Engineer: The target is a bacterial quercetin dioxygenase-like cupin family protein, possibly just one domain of it: MTQPTIIRKHLLTATLGARQVTSVEIKEITFDSGQKAGLHLHPCPVTGYIVAGTAIMQIAGQEPLILKTGDAFYEPADTHIIEFSNYSAAEPMTFIAFYLLNGDQELIKML

The starting binder is a nanobody: EVQLVESGGGLVQAGGSLRLSCVASGIDLGIEVMAWYRQPPGNERDWVATIEKTTIVYADSVKGRFTVSRDNAKNTLYLQMNSLEPEDTATYYCWDVLKNIWGQGTLVTVSS

Here is the predicted structure of the unmutated complex.
């Protein structure tokens, strides 16, 4: 038998600097196969966690990242996200997004 | 070859205005996703605004004070900066977002 202990696995650290956060909004989002978010930015930092399936994410100027079930991710404030989509042609993808808001910031700016 | 060349920076007193230009060659600005960024001295680059076709989005810190426009005939992107504050002091860059091409920057200094 393995030891009965609490396992605390580090997934990521999002460094926000001196930013003020007054609320956190949480959304569970599901993309069917082939669904994509278009080019966008978040005025607030966004952290997230892949609950099921696989996503592909690309921040402008960076290489694409494959995000598997159990991965966390970070979209810095005011950063162009050129790809966020379901990587699978066959299965849905579900993630939880945590929007770290200051006052009445918008969640997303679509282009 | 793609080039972006910014101009129009300079010294201005708080409350003043400046208009920056970004002249592009090798691309058609009318179909590009273009952005303005700024880098305050000793700090990271901050997003200012982005334009795609006619859709323009602004950072909250400049909304209502800065206006982006472009002149497709001159292949030039503009940033009109009004009600300038010392915190707006930075080197301003234009950026082709999808091609990941930066201009050289133009320095704006806002004195109190």
């Amino acid at each position: 038998m393995t030891q009965p202990t609490i396992i605390r696995k580090h997934l990521l650290t999002a460094t926000l600097g001196a930013r003020q956060v007054t609320s956190v909004e949480i959304k569970e989002i599901t993309f069917d196969s082939g669904q994509k978010a278009g080019l966008h930015l978040h005025p607030c930092p966004v952290t997230g966690y892949i609950v099921a399936g696989t996503a592909i994410m690309q921040i402008a100027g960076q290489e694409p990242l494959i995000l598997k079930t159990g991965d966390a991710f970070y979209e810095p404030a005011d950063t162009h996200i050129i790809e966020f989509s379901n990587y699978s042609a066959a299965e849905p993808m579900t993630f939880i997004a945590f929007y770290l808001l200051n006052g009445d910031q918008e969640l997303i700016k679509m282009l | 070859e793609v080039q972006l060349v910014e101009s129009g920076g300079g010294l201005v007193q708080a409350g003043g205005s400046l208009r920056l230009s970004c002249v592009a060659s090798g691309i058609d600005l009318g179909i590009e996703v273009m952005a303005w960024y700024r880098q305050p001295p000793g700090n990271e680059r901050d997003w200012v605004a982005t334009i795609e076709k006619t859709t323009i989005v602004y950072a909250d810190s400049v909304k209502g004070r800065f206006t982006v426009s472009r002149d497709n005939a001159k292949n030039t992107l503009y940033l009109q900066m009004n009600s300038l504050e010392p915190e707006d002091t930075a080197t301003y860059y234009c950026w082709d977002v999808l091609k990941n091409i930066w201009g050289q920057g133009t320095l704006v200094t806002v004195s109190s």

Numbering each chain sequentially, how does it sit?

Analyst: Every structure and outcome here is a computational prediction, not a measurement. The binder's Tyr37, Thr50, Trp95 and Val97 surround target His80, the first two hydrogen-bonding to it. CDR2 lies against target Lys109 and Leu111, while framework Trp47 covers target Leu41, Asp78 and Lys109.

Engineer: Binder Val33 touches target Leu39, and Thr50 meets target His80 and Leu111. How does Val33Trp+Thr50Tyr alter the interaction?

Analyst: The predicted interaction is greatly diminished, with no reliable pose. Either large ring could crowd the interface.

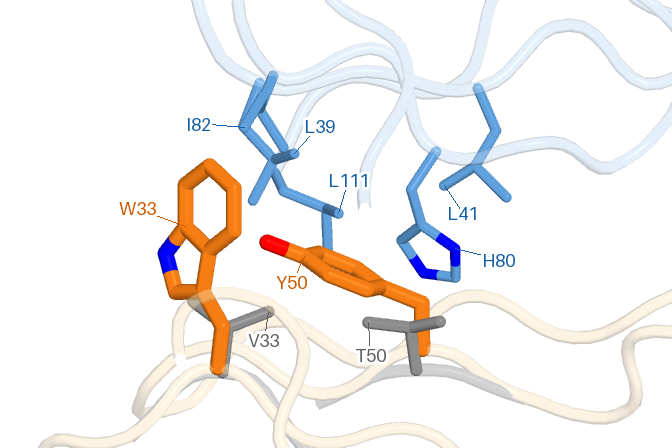
Val33Trp+Thr50Tyr overlaid on the starting pose near target Leu39, His80 and Leu111, with old side chains gray, new ones orange and target residues blue. Here and below, any dashes link polar atoms that lie close in one sampled model; a bond that most other predictions lack is treated as absent in the text.

Engineer: Binder Val57 rests on target Lys109 and Leu111. What does Val33Ser+Val57Phe do to affinity?

Analyst: Predicted affinity decreases sharply, and the placement becomes uncertain. Serine gives up a nonpolar contact and phenylalanine adds bulk, so either may be responsible.

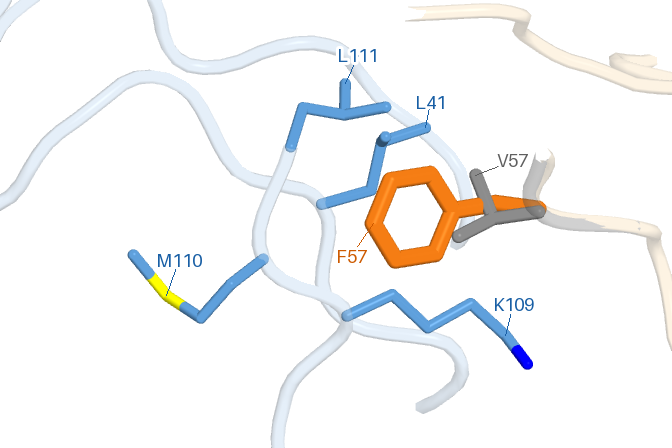
Val57Phe overlaid on the starting pose near target Lys109 and Leu111.

Engineer: What change is expected from Thr50Ile alone, at the hydrogen bond to target His80?

Analyst: A large decrease in predicted affinity, without a dependable pose. Isoleucine is also branched, but it is larger and lacks the hydroxyl that His80 probably needs.

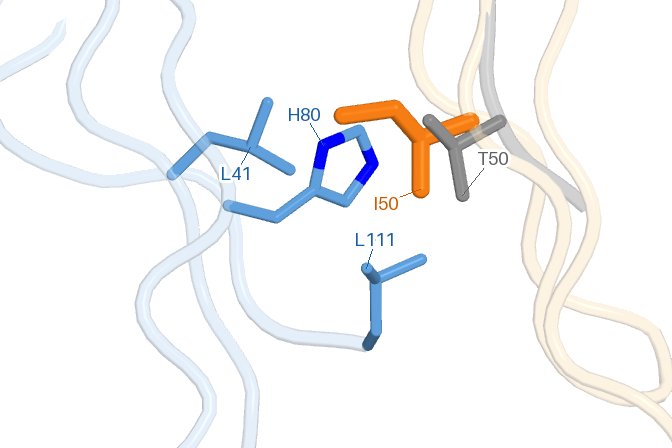
Thr50Ile overlaid on the starting pose near target His80 and Leu111.

Engineer: Binder Tyr58 makes a backbone hydrogen bond to target Lys109, and Leu98 touches target Ile82. Is Tyr58Ser+Leu98Ile a good or bad idea?

Analyst: A good one: predicted affinity rises, and this mutant becomes the incumbent. Both contacts persist, the backbone bond needing no particular side chain. The contacts don't explain the gain, and neither replacement can take sole credit.

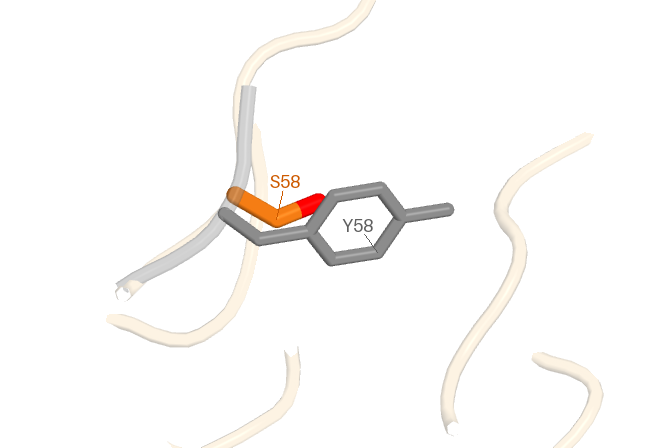
Tyr58Ser, with no target residue close enough to draw.

Engineer: Binder Trp95 touches target Ala60 and His80, and Val97 also meets His80. How does Trp95Tyr+Val97Tyr affect the interaction?

Analyst: It is much diminished in the prediction, with no settled pose. Shrinking one wall and enlarging another may spoil the pocket around the histidine.

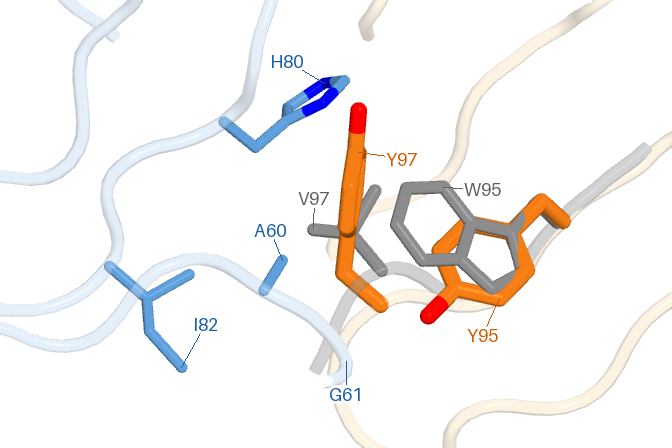
Trp95Tyr+Val97Tyr overlaid on the incumbent's pose near target Ala60 and His80.

Engineer: Binder Glu52 only grazes target Leu39 and Leu111. What is the effect of Glu52Tyr?

Analyst: Computed affinity decreases steeply. The tyrosine settles against Leu111, but the pose shifts. Binder Trp47 loses target Lys109, Thr55 loses Leu111, and binder Asp60 loses a salt bridge to Lys109. One new contact apparently costs several others.

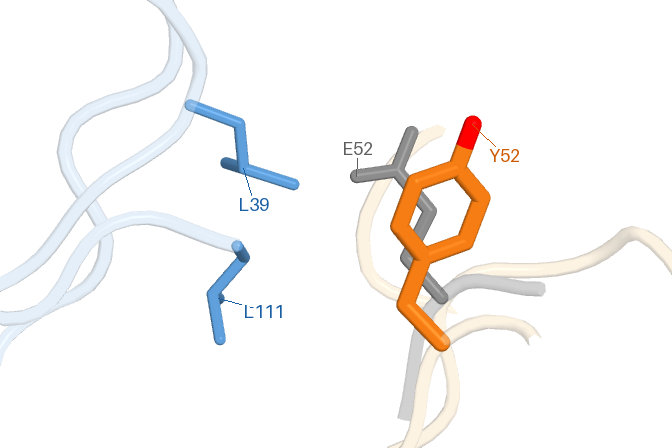
Glu52Tyr near target Leu39 and Leu111.

Engineer: Binder Ile98 leans on target Ile82. What should we expect from Ile98Tyr?

Analyst: A large drop in predicted affinity, and no trustworthy pose. The ring may lack room among its present neighbors.

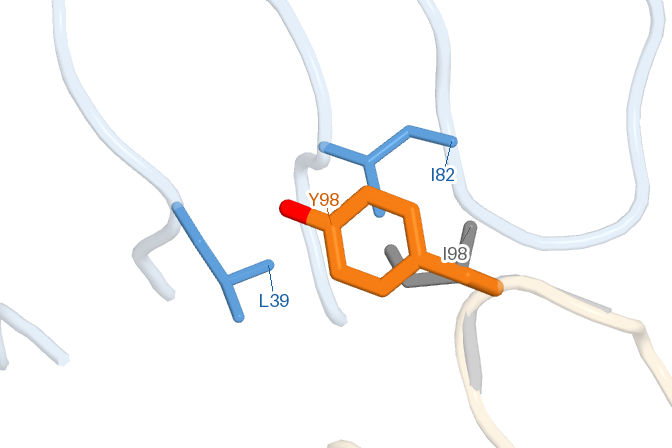
Ile98Tyr near target Leu39 and Ile82.

Engineer: And Ile98Val, at that same contact: good or bad?

Analyst: Bad, as modelled binding drops. Valine, one carbon smaller, scarcely reaches target Ile82, which suggests that reach matters here.

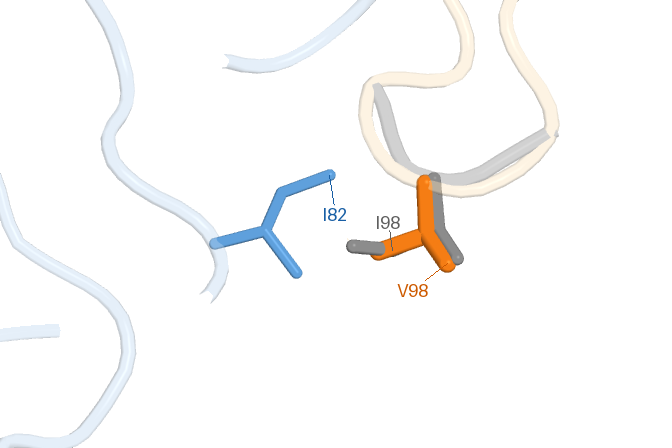
Ile98Val beside target Ile82.

Engineer: Binder Thr50 and Val97 both contact target His80. How does Thr50Asp+Val97Ile change the interaction?

Analyst: The modelled interaction is severely diminished and the pose is unresolved. Burying aspartate's charge could be costly, though the larger isoleucine may contribute.

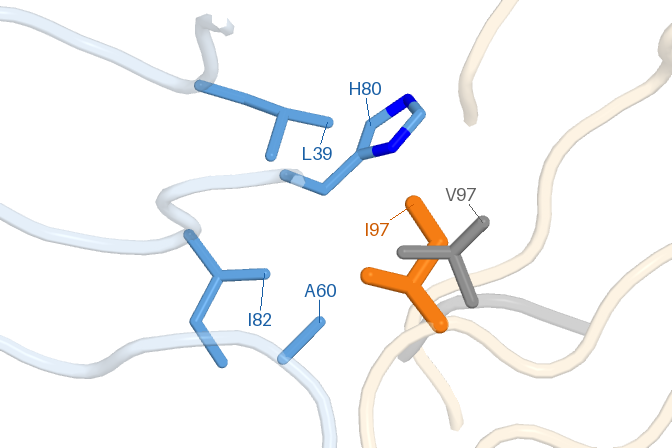
Val97Ile near target Ala60, His80 and Ile82.

Engineer: Binder Val33 meets target Leu39, and Asn100 meets target Gly61. What does Val33Trp+Asn100Gln do?

Analyst: Predicted affinity decreases greatly, with no convincing placement. Both mutants carrying Trp33 fare poorly, which suggests crowding, but neither isolates it.

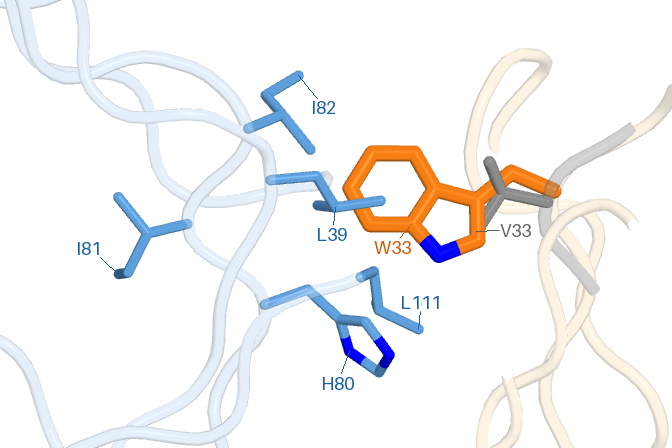
Val33Trp overlaid on the incumbent's pose near target Leu39, His80 and Ile82.

Engineer: Binder Thr55 sits against target Leu111. What is the expected change for Thr55Ser?

Analyst: A decrease in predicted affinity. Serine merely brushes target Met110 and Leu111, so threonine's methyl group probably supplies useful packing.

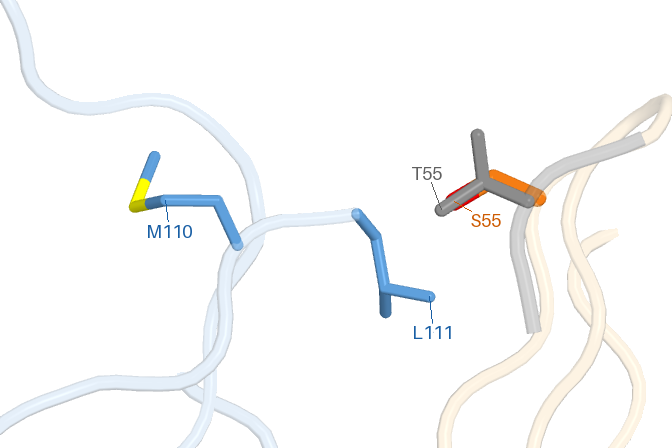
Thr55Ser near target Met110 and Leu111.

Engineer: Is Thr50Tyr+Asn100Thr a good or bad idea, changing the contacts with target His80, Leu111 and Gly61?

Analyst: Bad: predicted binding falls a long way, and no clear pose emerges. The ring at 50 is the likelier cause, given how Thr50Ile fares, but this pair cannot settle it.

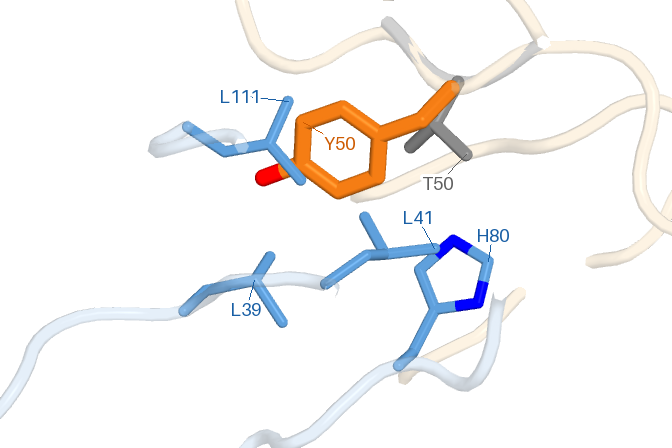
Thr50Tyr overlaid on the incumbent's pose near target Leu41, His80 and Leu111.

Engineer: Binder Val33 and Ile98 touch target Leu39 and Ile82, respectively. How does Val33Ala+Ile98Tyr alter the interaction?

Analyst: The predicted interaction is enhanced, making this the incumbent. Alanine hardly touches Leu39, tyrosine lies against Ile82, and binder Glu52 now packs against target Leu111. Since Ile98Tyr fares so poorly with Val33 present, the smaller alanine plausibly makes room for the ring. Val33Ala is untested alone.

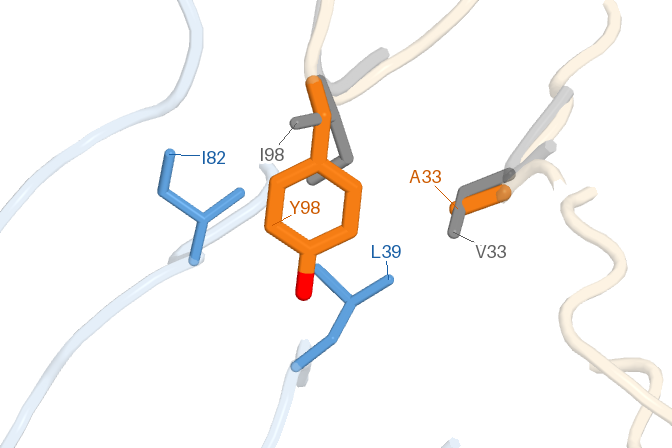
Val33Ala+Ile98Tyr near target Leu39 and Ile82.

Engineer: Binder Ile31, in CDR1, has no lasting target contact. What effect does Ile31Asp have?

Analyst: Computed affinity increases, and the replacement joins the incumbent. Aspartate makes no lasting contact either, so the interface offers no explanation. An effect on the loop's shape is possible.

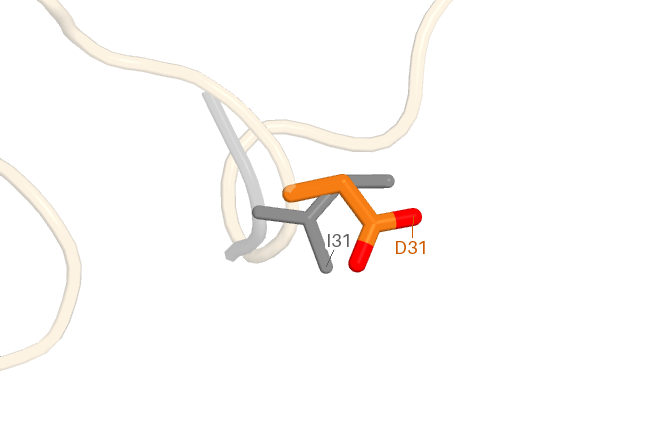
Ile31Asp, with no target residue close enough to draw.

Engineer: Binder Ala33 just skims target Leu39. What is expected for Ala33Glu?

Analyst: A large decrease in predicted affinity, with no credible pose. Glutamate would put a charge beside a nonpolar leucine and refill space that binder Tyr98 may need.

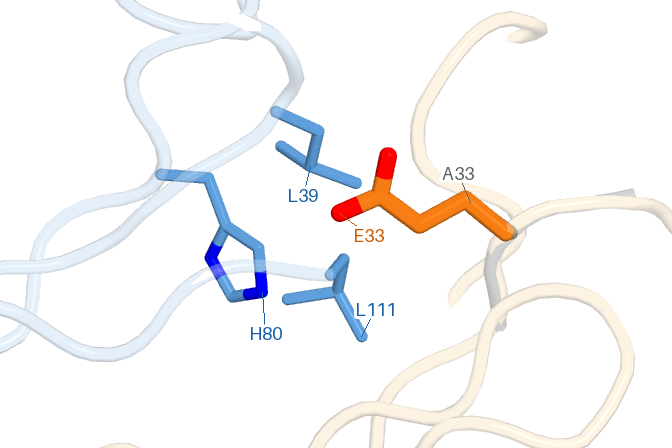
Ala33Glu overlaid on the incumbent's pose near target Leu39, His80 and Leu111.

Engineer: Binder Gly30 has no stable contact, and Ser58 bonds through the backbone to target Lys109. Gly30Ser+Ser58Tyr: good or bad?

Analyst: Bad, since predicted binding drops. Ser30 stays clear of the target and Tyr58 keeps the backbone bond, leaving the loss unexplained by contacts.

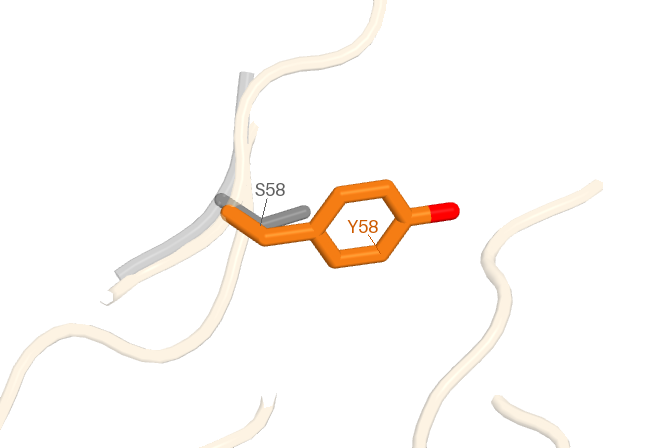
Ser58Tyr, with no target residue close enough to draw.

Engineer: Back at binder Thr55, against target Leu111, how does Thr55Arg alter the interaction?

Analyst: It is diminished in the model. Arginine still touches Leu111, but a long, flexible chain may fit there less snugly than compact threonine.

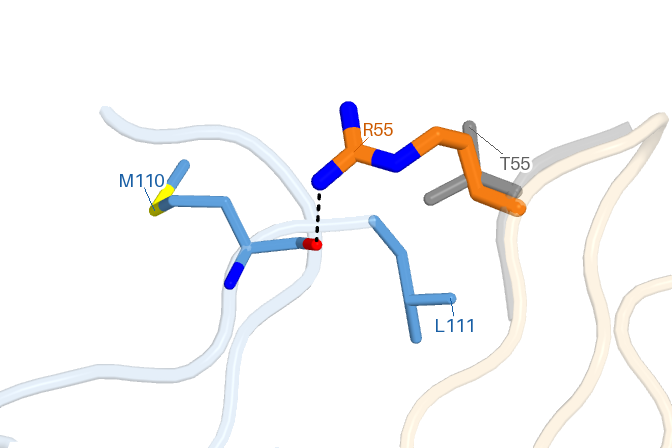
Thr55Arg near target Met110 and Leu111.

Engineer: What does Thr55Arg+Ser58Tyr do, at the contacts with target Leu111 and Lys109?

Analyst: Predicted affinity decreases sharply. Both contacts survive, and arginine even adds a hydrogen bond to the backbone of target Met110. The loss exceeds that from Thr55Arg alone, suggesting serine suits position 58 better, though the contacts don't show why.

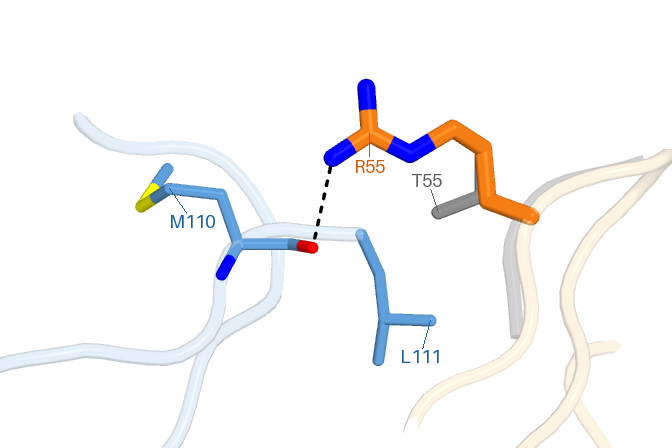
Thr55Arg in the double mutant, near target Met110 and Leu111.

Engineer: Binder Thr50 still meets target His80 and Leu111. What change is expected from Thr50Tyr by itself?

Analyst: A large fall in predicted affinity, with the pose undetermined. Tyrosine has a hydroxyl too, but probably carries it too far out, on a ring too big for the space.

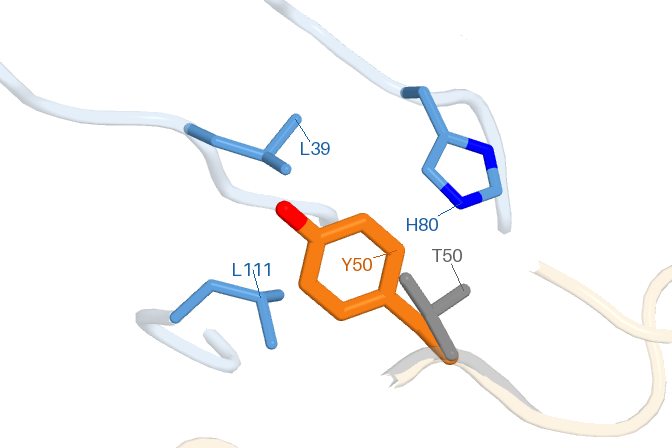
Thr50Tyr overlaid on the incumbent's pose near target Leu39, His80 and Leu111.

Engineer: Which design comes out best overall?

Analyst: The one carrying Ile31Asp+Val33Ala+Tyr58Ser+Leu98Tyr relative to the start. It is predicted to bind far better, with a confidently modelled interface: EVQLVESGGGLVQAGGSLRLSCVASGIDLGDEAMAWYRQPPGNERDWVATIEKTTIVSADSVKGRFTVSRDNAKNTLYLQMNSLEPEDTATYYCWDVYKNIWGQGTLVTVSS

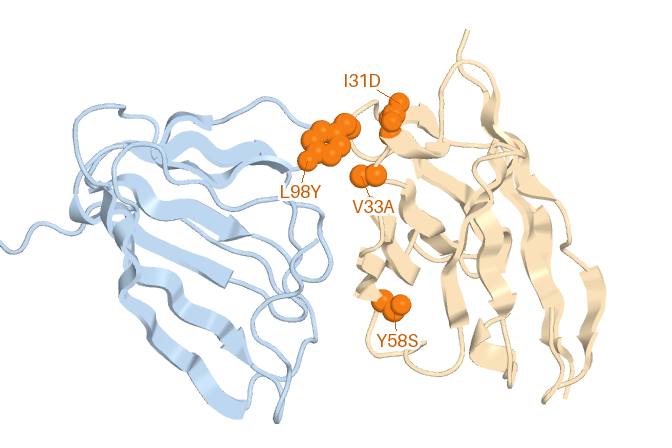
The final complex, with the target pale blue, the binder pale orange and side chains that differ from the start as orange spheres.

Engineer: So what does this target want from a binder?

Analyst: The predictions favor a close-fitting pocket around target His80, with hydrogen bonds from binder Tyr37 and Thr50 and packing from Trp47, Trp95 and Val97. Position 50 seems to need a small hydroxyl-bearing side chain.

Target Leu111 is covered by binder Thr50, Glu52, Thr55 and Val57, with threonine preferred to serine or arginine at 55. Target Lys109 takes a backbone bond from binder Ser58 and a salt bridge from binder Asp60, while binder Lys63 pairs with target Glu106. Target Ile82 favors a side chain at binder position 98 that reaches it, with tyrosine doing best when paired with alanine at 33. Aspartate is favored at binder position 31, despite making no steady contact.

The predictions argue against replacing Thr50, putting bulk or negative charge at 33, shortening 98 to valine, or adding a ring at 52, where one new contact comes with a shifted pose.